The starting design is a 92-residue helical minibinder that sits against an ASCH domain-containing protein from a marine sediment metagenome.

Target sequence: MKEHPILFSAEMVKAILEGRKTMTRRIIKPQPDNQLTGYSLLGTHCWRDENLNLDEIPYGNYTACPYGQVGDRLWVRETWAIIKENDNVCIYDMSQNSGLFFKADNPTSPKVGKWRPSIFMPRWASRIDKIIALLRVERLLDISEADAKAEGFNSIDEFLTYWNILNKKRGYGTDINPWNWVIGW

Starting binder: MEDVDKLSEQELRGKLIIAFDEVMEDEGVTQEEPQELLKNPEAYEALKKILKLTNMAEVGDPNFDESEAEALMEKLKKLLEEYRKRKEAEES

Backbone model:
């Protein structure tokens, strides 16, 4: 069983902690030109162009999920801080796990130090671990009502509105109907 | 924790694209931009250093340098901005 970091915004971390969010979609990059076929390659869940001969799998034309596979552990990186007094101390070793603050919690204490970017959060500071129970590839608009609720939204329309706020300017709006990794826990 | 220097080129490139997306989350990065910017050796090396720093941060390495990490992220944002200016000029 391998561990993989995954970044979530404070809003999505809040949804995970409240138990509303059990699934996430991550854009496949680069986007495939054709329909995809899922398969396992040496225990790695992979996707490839449906038009390719399966005998050619060892020679490429496949995309492995960068977040791992079913049974792997995801650990969440989120925007975090320590107590302000320690902002200039080396705190990345395993002995410095007290006095943590997380942006998702909206702390108001004057003791909150500088907000540190999620990408550099150490493993010991992470508070959310999830085992991958589901891994699929789907086009965005194929989302079901059940999946929209698992994403932490009340409806498909609410999810797709939020999706466009995040992704339309990036070129991955609902009008593109992009392929996604669908990861559930 | 994977050793960045021992990754195959395909593995490394995949991880660099993810790191680019994570650093540039608020910049509205298009599908093409990570692949085009990685052709710039300066951007490539900056992202490789960022990936090494994310691994150091992950394991709590006391040699992790926050000032270096911040400078590299700013450098990548500048390189993306320069790329976008060139692309706009080419489309004029």
């Amino acid at each position: 069983m391998k561990e993989h970091p995954i970044l979530f915004s404070a809003e999505m971390v809040k949804a995970i902690l409240e138990g509303r969010k059990t699934m996430t979609r991550r854009i496949i990059k680069p986007q495939p030109d054709n329909q995809l076929t899922g398969y396992s390659l040496l225990g790695t869940h992979c996707w490839r162009d449906e038009n390719l001969n399966l005998d050619e799998i060892p020679y490429g034309n496949y995309t492995a999920c960068p977040y791992g596979q079913v049974g792997d552990r995801l650990w969440v990186r989120e925007t975090w801080a320590i107590i302000k007094e320690n902002d200039n101390v080396c705190i990345y070793d395993m002995s410095q796990n007290s006095g943590l603050f997380f942006k998702a919690d909206n702390p108001t204490s004057p003791k909150v130090g500088k907000w540190r970017p999620s990408i550099f959060m150490p493993r010991w500071a992470s508070r959310i671990d999830k085992i991958i129970a589901l891994l699929r590839v789907e086009r965005l608009l194929d989302i079901s009502e059940a999946d929209a609720k698992a994403e932490g939204f009340n409806s498909i329309d609410e999810f797709l509105t939020y999706w466009n706020i995040l992704n339309k300017k990036r070129g991955y709006g609902t009008d593109i109907n992009p392929w996604n990794w669908v990861i559930g826990w | 924790m994977e050793d960045v220097d021992k990754l195959s080129e395909q593995e490394l490139r995949g991880k660099l694209i993810i790191a680019f997306d994570e650093v540039m989350e608020d910049e509205g990065v298009t599908q093409e931009e990570p692949q085009e910017l990685l052709k710039n050796p300066e951007a490539y090396e900056a992202l490789k250093k960022i990936l090494k720093l994310t691994n150091m941060a992950e394991v709590g390495d006391p040699n992790f340098d926050e000032s270096e990490a911040e400078a590299l992220m700013e450098k990548l944002k500048k390189l993306l901005e320069e790329y976008r200016k060139r692309k706009e000029a080419e489309e004029s």

Every structure and outcome here is a computed estimate, and none is measured.

Binder I50, T54, A57, F64, A69 and M73 surround target F120. On helix 1, I18 rests on target P66, D21 pairs with target K29, and E22 touches target L7. Binder E58 shares a backbone hydrogen bond with target R123, while E66 forms salt bridges with target K114 and R116. This design is the first lead, and all mutations are in the binder.

Trial 1. The L53N/E58D/V59I variant is predicted to leave the binder far less able to bind. In the current lead, L53 grazes target F120, E58 lies against target W75, and V59 has no lasting contact. The variant cannot be placed reliably, so harm from a polar group near the ring, or from a shorter acid, is only a guess.

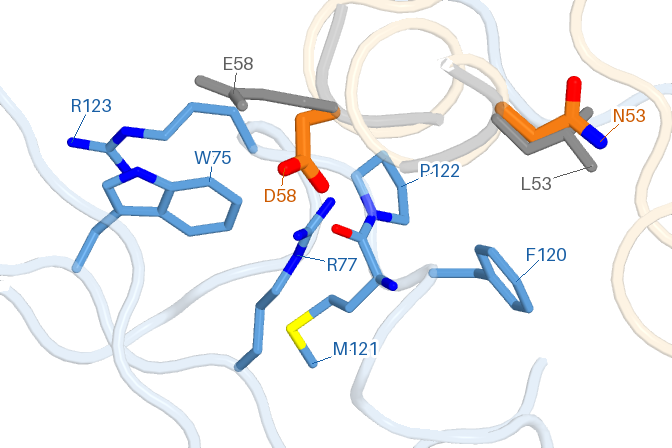
E58D and L53N overlaid on the earlier pose near target W75, F120 and R123, with old side chains gray, new ones orange and target residues blue. Only one of the repeated predictions is pictured each time, with dashes for its possible hydrogen bonds; the text goes by what most predictions agree on, which may be fewer bonds.

Trial 2. Judged against the current lead, Q31E/G60D confers greatly diminished predicted binding. E31 stays on target Y172 and adds a backbone hydrogen bond with target R170. D60 bonds to the backbone of target R123 and W124, while the bond between target R123 and binder E58 shifts to A57. These contacts do not explain the loss.

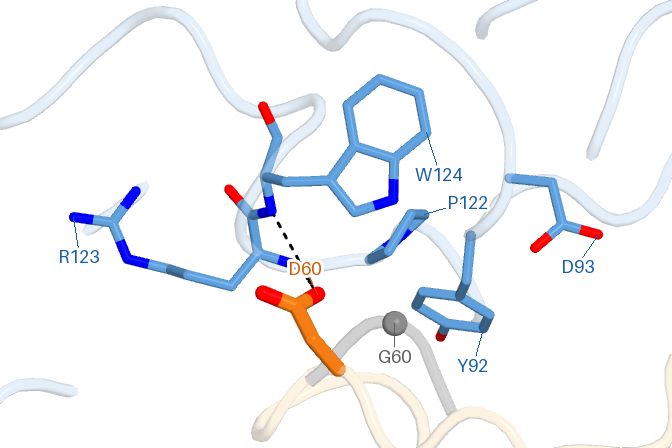
G60D beside target Y92, R123 and W124.

Trial 3. The T54A/A57S mutant looks like a step backward in the prediction. A54 keeps threonine's contacts, and S57 hydrogen-bonds to target Y92 and the F120 backbone. Burying a hydroxyl may cost more than those bonds repay, but neither mutation is tested alone.

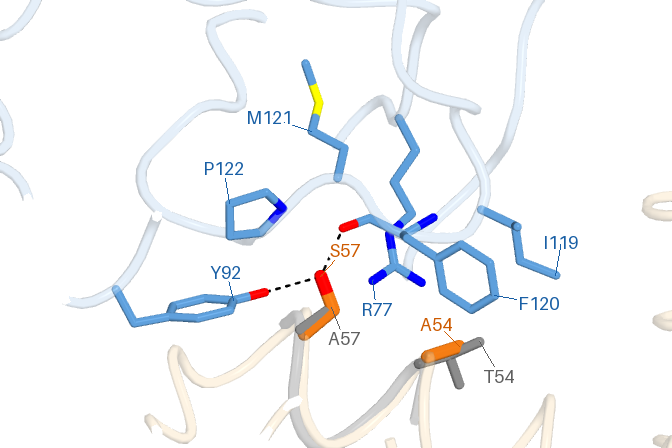
A57S and T54A near target R77, Y92, I119 and F120.

Trial 4. Under L53R/P62M, interaction with the target is expected to be strongly disfavoured. L53 and P62 only brush target F120 and C90, respectively, and the variant finds no dependable placement. A charge near the hydrophobic cluster or the loss of a loop-stiffening proline could be responsible.

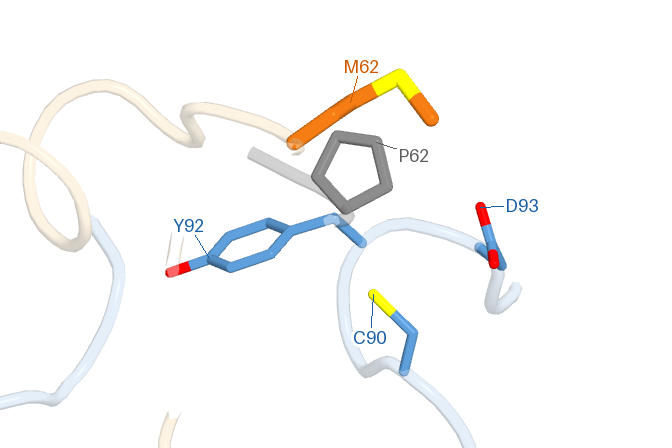
P62M near target C90, Y92 and D93.

Trial 5. For A57E/F64M, the computed verdict is highly detrimental. Both original residues nestle against target Y92 and F120, whereas the variant's position is uncertain. Glutamate plausibly crowds a space suited to alanine, and methionine removes an aromatic partner.

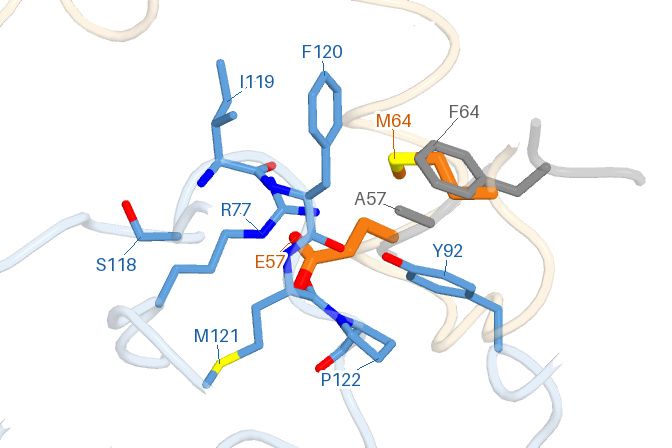
A57E and F64M overlaid on the earlier pose near target Y92 and F120.

Trial 6. Q31R/E66R/A69S is predicted to leave the binder much less able to bind. R31 gains hydrogen bonds to the backbone of target R170 and G171, and S69 still touches target F120. R66 gives up both salt bridges and puts a positive charge beside target R116, making repulsion a likely contributor.

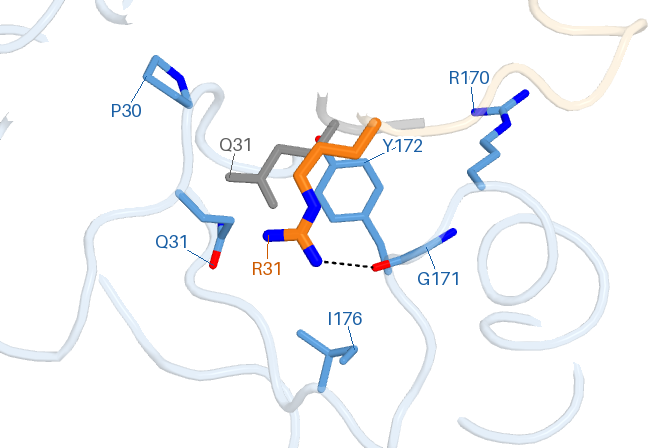
Q31R near target R170, G171 and Y172.

Trial 7. Against the current lead, E22D/E58Y/D61L confers sharply reduced modelled binding. D22 keeps target L7 and adds I119. Y58 retains target W75 and hydrogen-bonds to target E3, while position 61 still only skims target Y92. The contacts offer no clear cause.

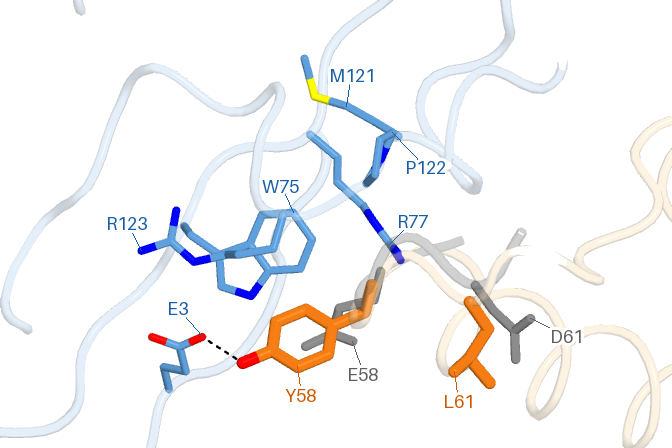
E58Y and D61L with target E3, W75 and R123.

Trial 8. Honestly, Q31F/V59I looks like a setback for predicted binding. Phenylalanine loses glutamine's contact with target Y172 and scarcely reaches target R170, while position 59 remains unengaged. The lost packing may matter, though V59I could also contribute.

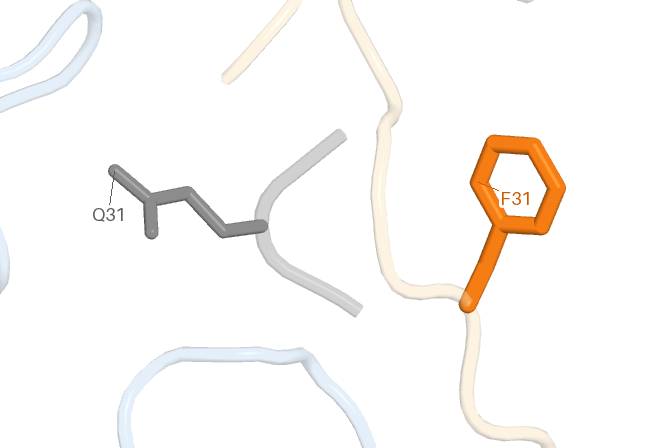
Q31F, with the old binder overlaid on the new pose and no target residue close enough to draw.

Trial 9. Under I18Y/G60D, interaction is predicted to be favoured. Y18 keeps isoleucine's contact with target P66, leans on target K29, and hydrogen-bonds to the K29 backbone and target W181. Tyrosine seems suited to a site offering both nonpolar surface and polar partners. D60 rests against target Y92 and W124, where glycine made little contact. Both mutations carry forward.

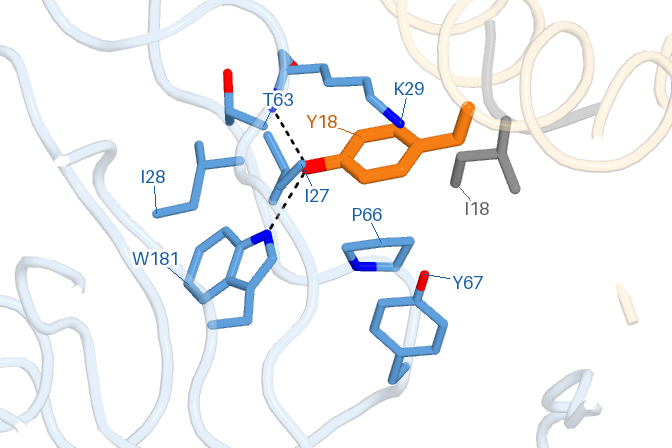
I18Y among target K29, P66 and W181.

Trial 10. For G14V/T54K, the computed verdict is beneficial. V14 just reaches target K29, which glycine did not. K54 preserves threonine's backbone bond to target R77 and its packing on target I119 and F120, although its charge lies near R77. Valine may steady helix 1, and lysine's long hydrocarbon stem may suit the patch, but the contacts leave the cause open. Both join the current lead.

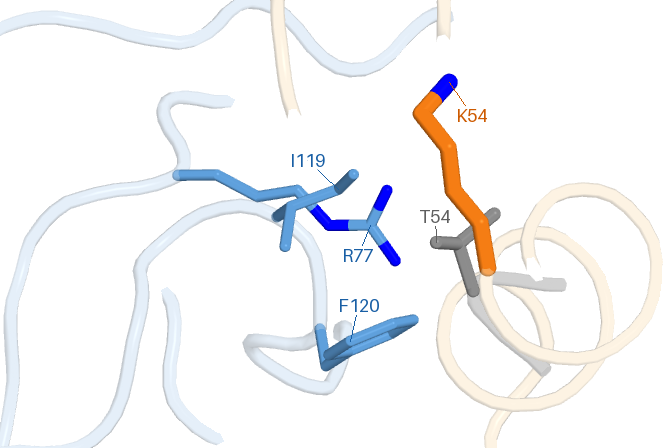
T54K beside target R77, I119 and F120.

Trial 11. I17L/L53F/S67N is expected to leave the binder about as able to bind as before. L17 lies on target K29 as isoleucine did, F53 makes fuller contact with target F120, and position 67 stays off the interface. The extra packing brings no evident net gain, and none is kept.

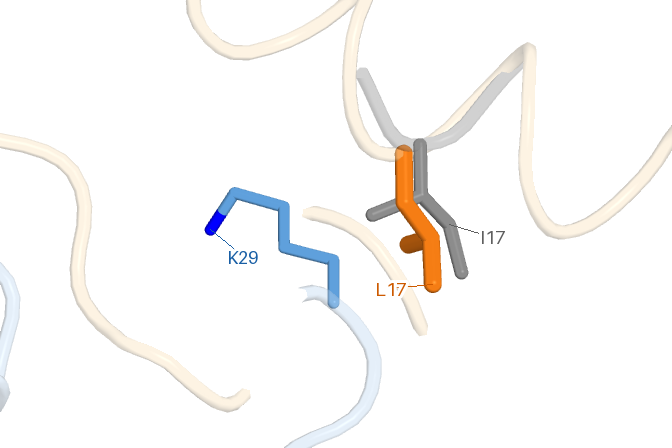
I17L beside target K29.

Trial 12. Judged against the current lead, Q10Y/E66F confers much weaker predicted binding. Y10 newly reaches target L52, N61 and T63. F66 trades the salt bridge with target R116 for packing on R116 and P117, and binder K54 and A57 lose contacts with target F120 and R123, respectively. Removing the acid is a plausible cause, echoing trial 6.

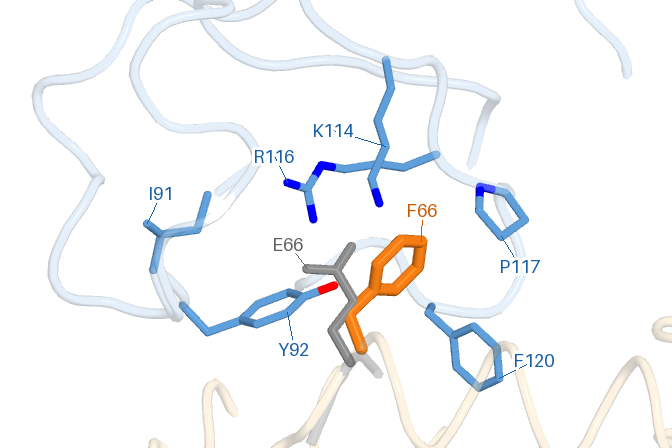
E66F near target K114, R116 and P117.

Trial 13. The E11F/G28A/E66D mutant looks like a step backward as modelled. Position 11 remains out of contact, A28 settles more closely on target K169, and D66 keeps the salt bridge with target R116. The contacts do not account for the decline, which might reflect an exposed phenylalanine or a less flexible loop.

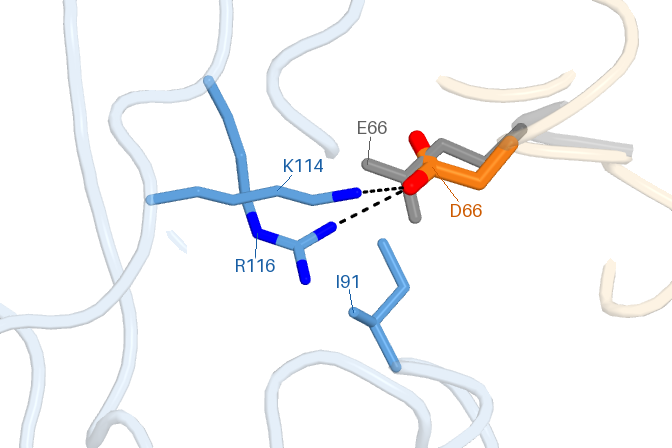
E66D near target I91, K114 and R116.

Trial 14. Under Q10Y/Q31E, predicted interaction is essentially unaffected. Y10 picks up a contact with target G43. Binder E31 stays on target Y172 and bonds to the backbone of the target's own Q31, but loses the current lead's backbone bond to target R170. Gains and losses may cancel, and the lead stands.

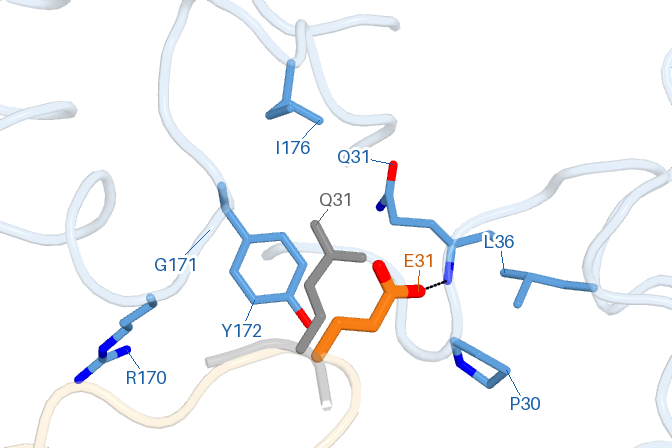
Binder Q31E near target Q31, R170 and Y172.

Trial 15. For Y18F/D60N, the predicted verdict is detrimental. Without its hydroxyl, F18 keeps target P66 but loses target K29 and W181. N60 still hydrogen-bonds, now to target W124 and the Y92 backbone, in place of aspartate's bonds to the R123 and W124 backbone. Either change could explain the decline.

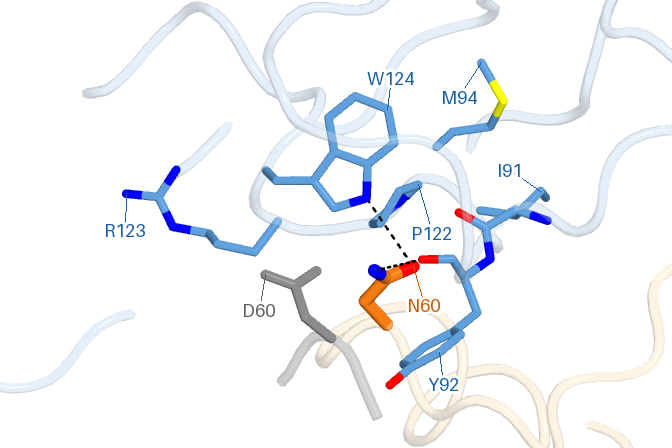
D60N beside target Y92, R123 and W124.

Trial 16. Q10Y/I17L/Q31E is predicted to leave the binder better able to bind. Y10 hydrogen-bonds to target T63, where glutamine had no steady partner. L17 stays on target K29, and E31 keeps target Y172 while dropping the bond to target R170. Only I17L separates this from trial 14, so leucine appears to help in this combination, perhaps by adjusting how helix 1 sits, although it showed no net benefit in trial 11. All three are kept.

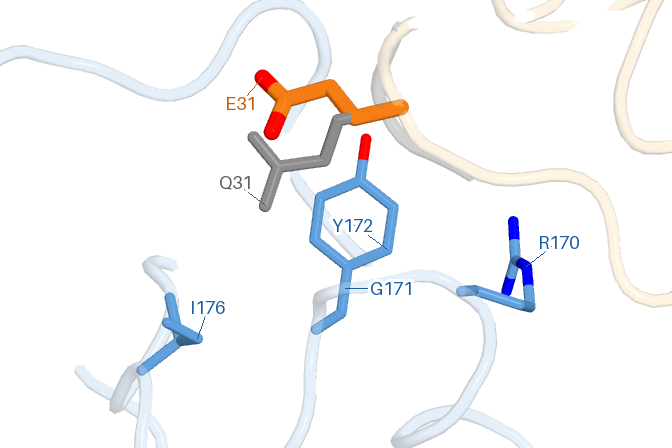
Q31E near target R170, G171 and Y172.

The best design overall carries Q10Y, G14V, I17L, I18Y, Q31E, T54K and G60D. It is predicted to bind far better than the start, with a confidently modelled interface.

Final binder: MEDVDKLSEYELRVKLLYAFDEVMEDEGVTEEEPQELLKNPEAYEALKKILKLKNMAEVDDPNFDESEAEALMEKLKKLLEEYRKRKEAEES

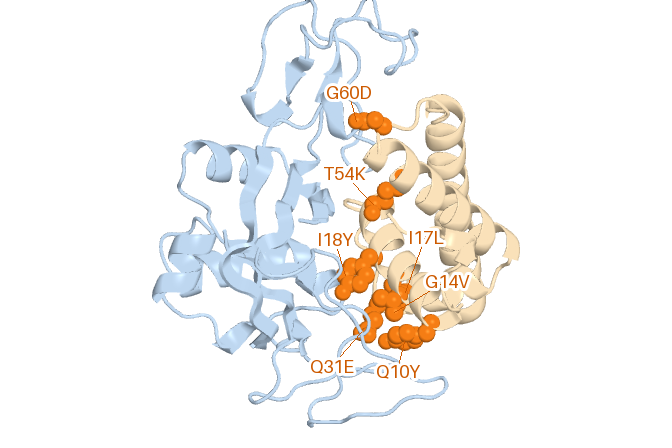
The whole final complex, with the target pale blue, the binder pale orange and side chains that differ from the start as orange spheres.

The predictions favour a largely nonpolar cradle for target F120, built from binder I50, A57, F64, A69, M73 and the stem of K54. On helix 1, they favour tyrosine at 18 for both packing and hydrogen bonding, leucine at 17 together with Y10 and E31, and they retain an acid at 21 pairing with target K29 and R170. Aspartate at 60 fits the backbone of target R123 and W124, though it appears in an improvement only when Y18 is present. Binder E58 covers target P5 and W75, and glutamates at 66 and 70 meet target R116 and K114.

Because mutations come in groups, the warnings are inferences. The predictions argue against polar or charged replacements at 53 and 57, replacing E58, stripping the hydroxyl from Y18, and putting a positive or aromatic side chain at 66. Added contacts alone do not reliably improve predicted binding to this target.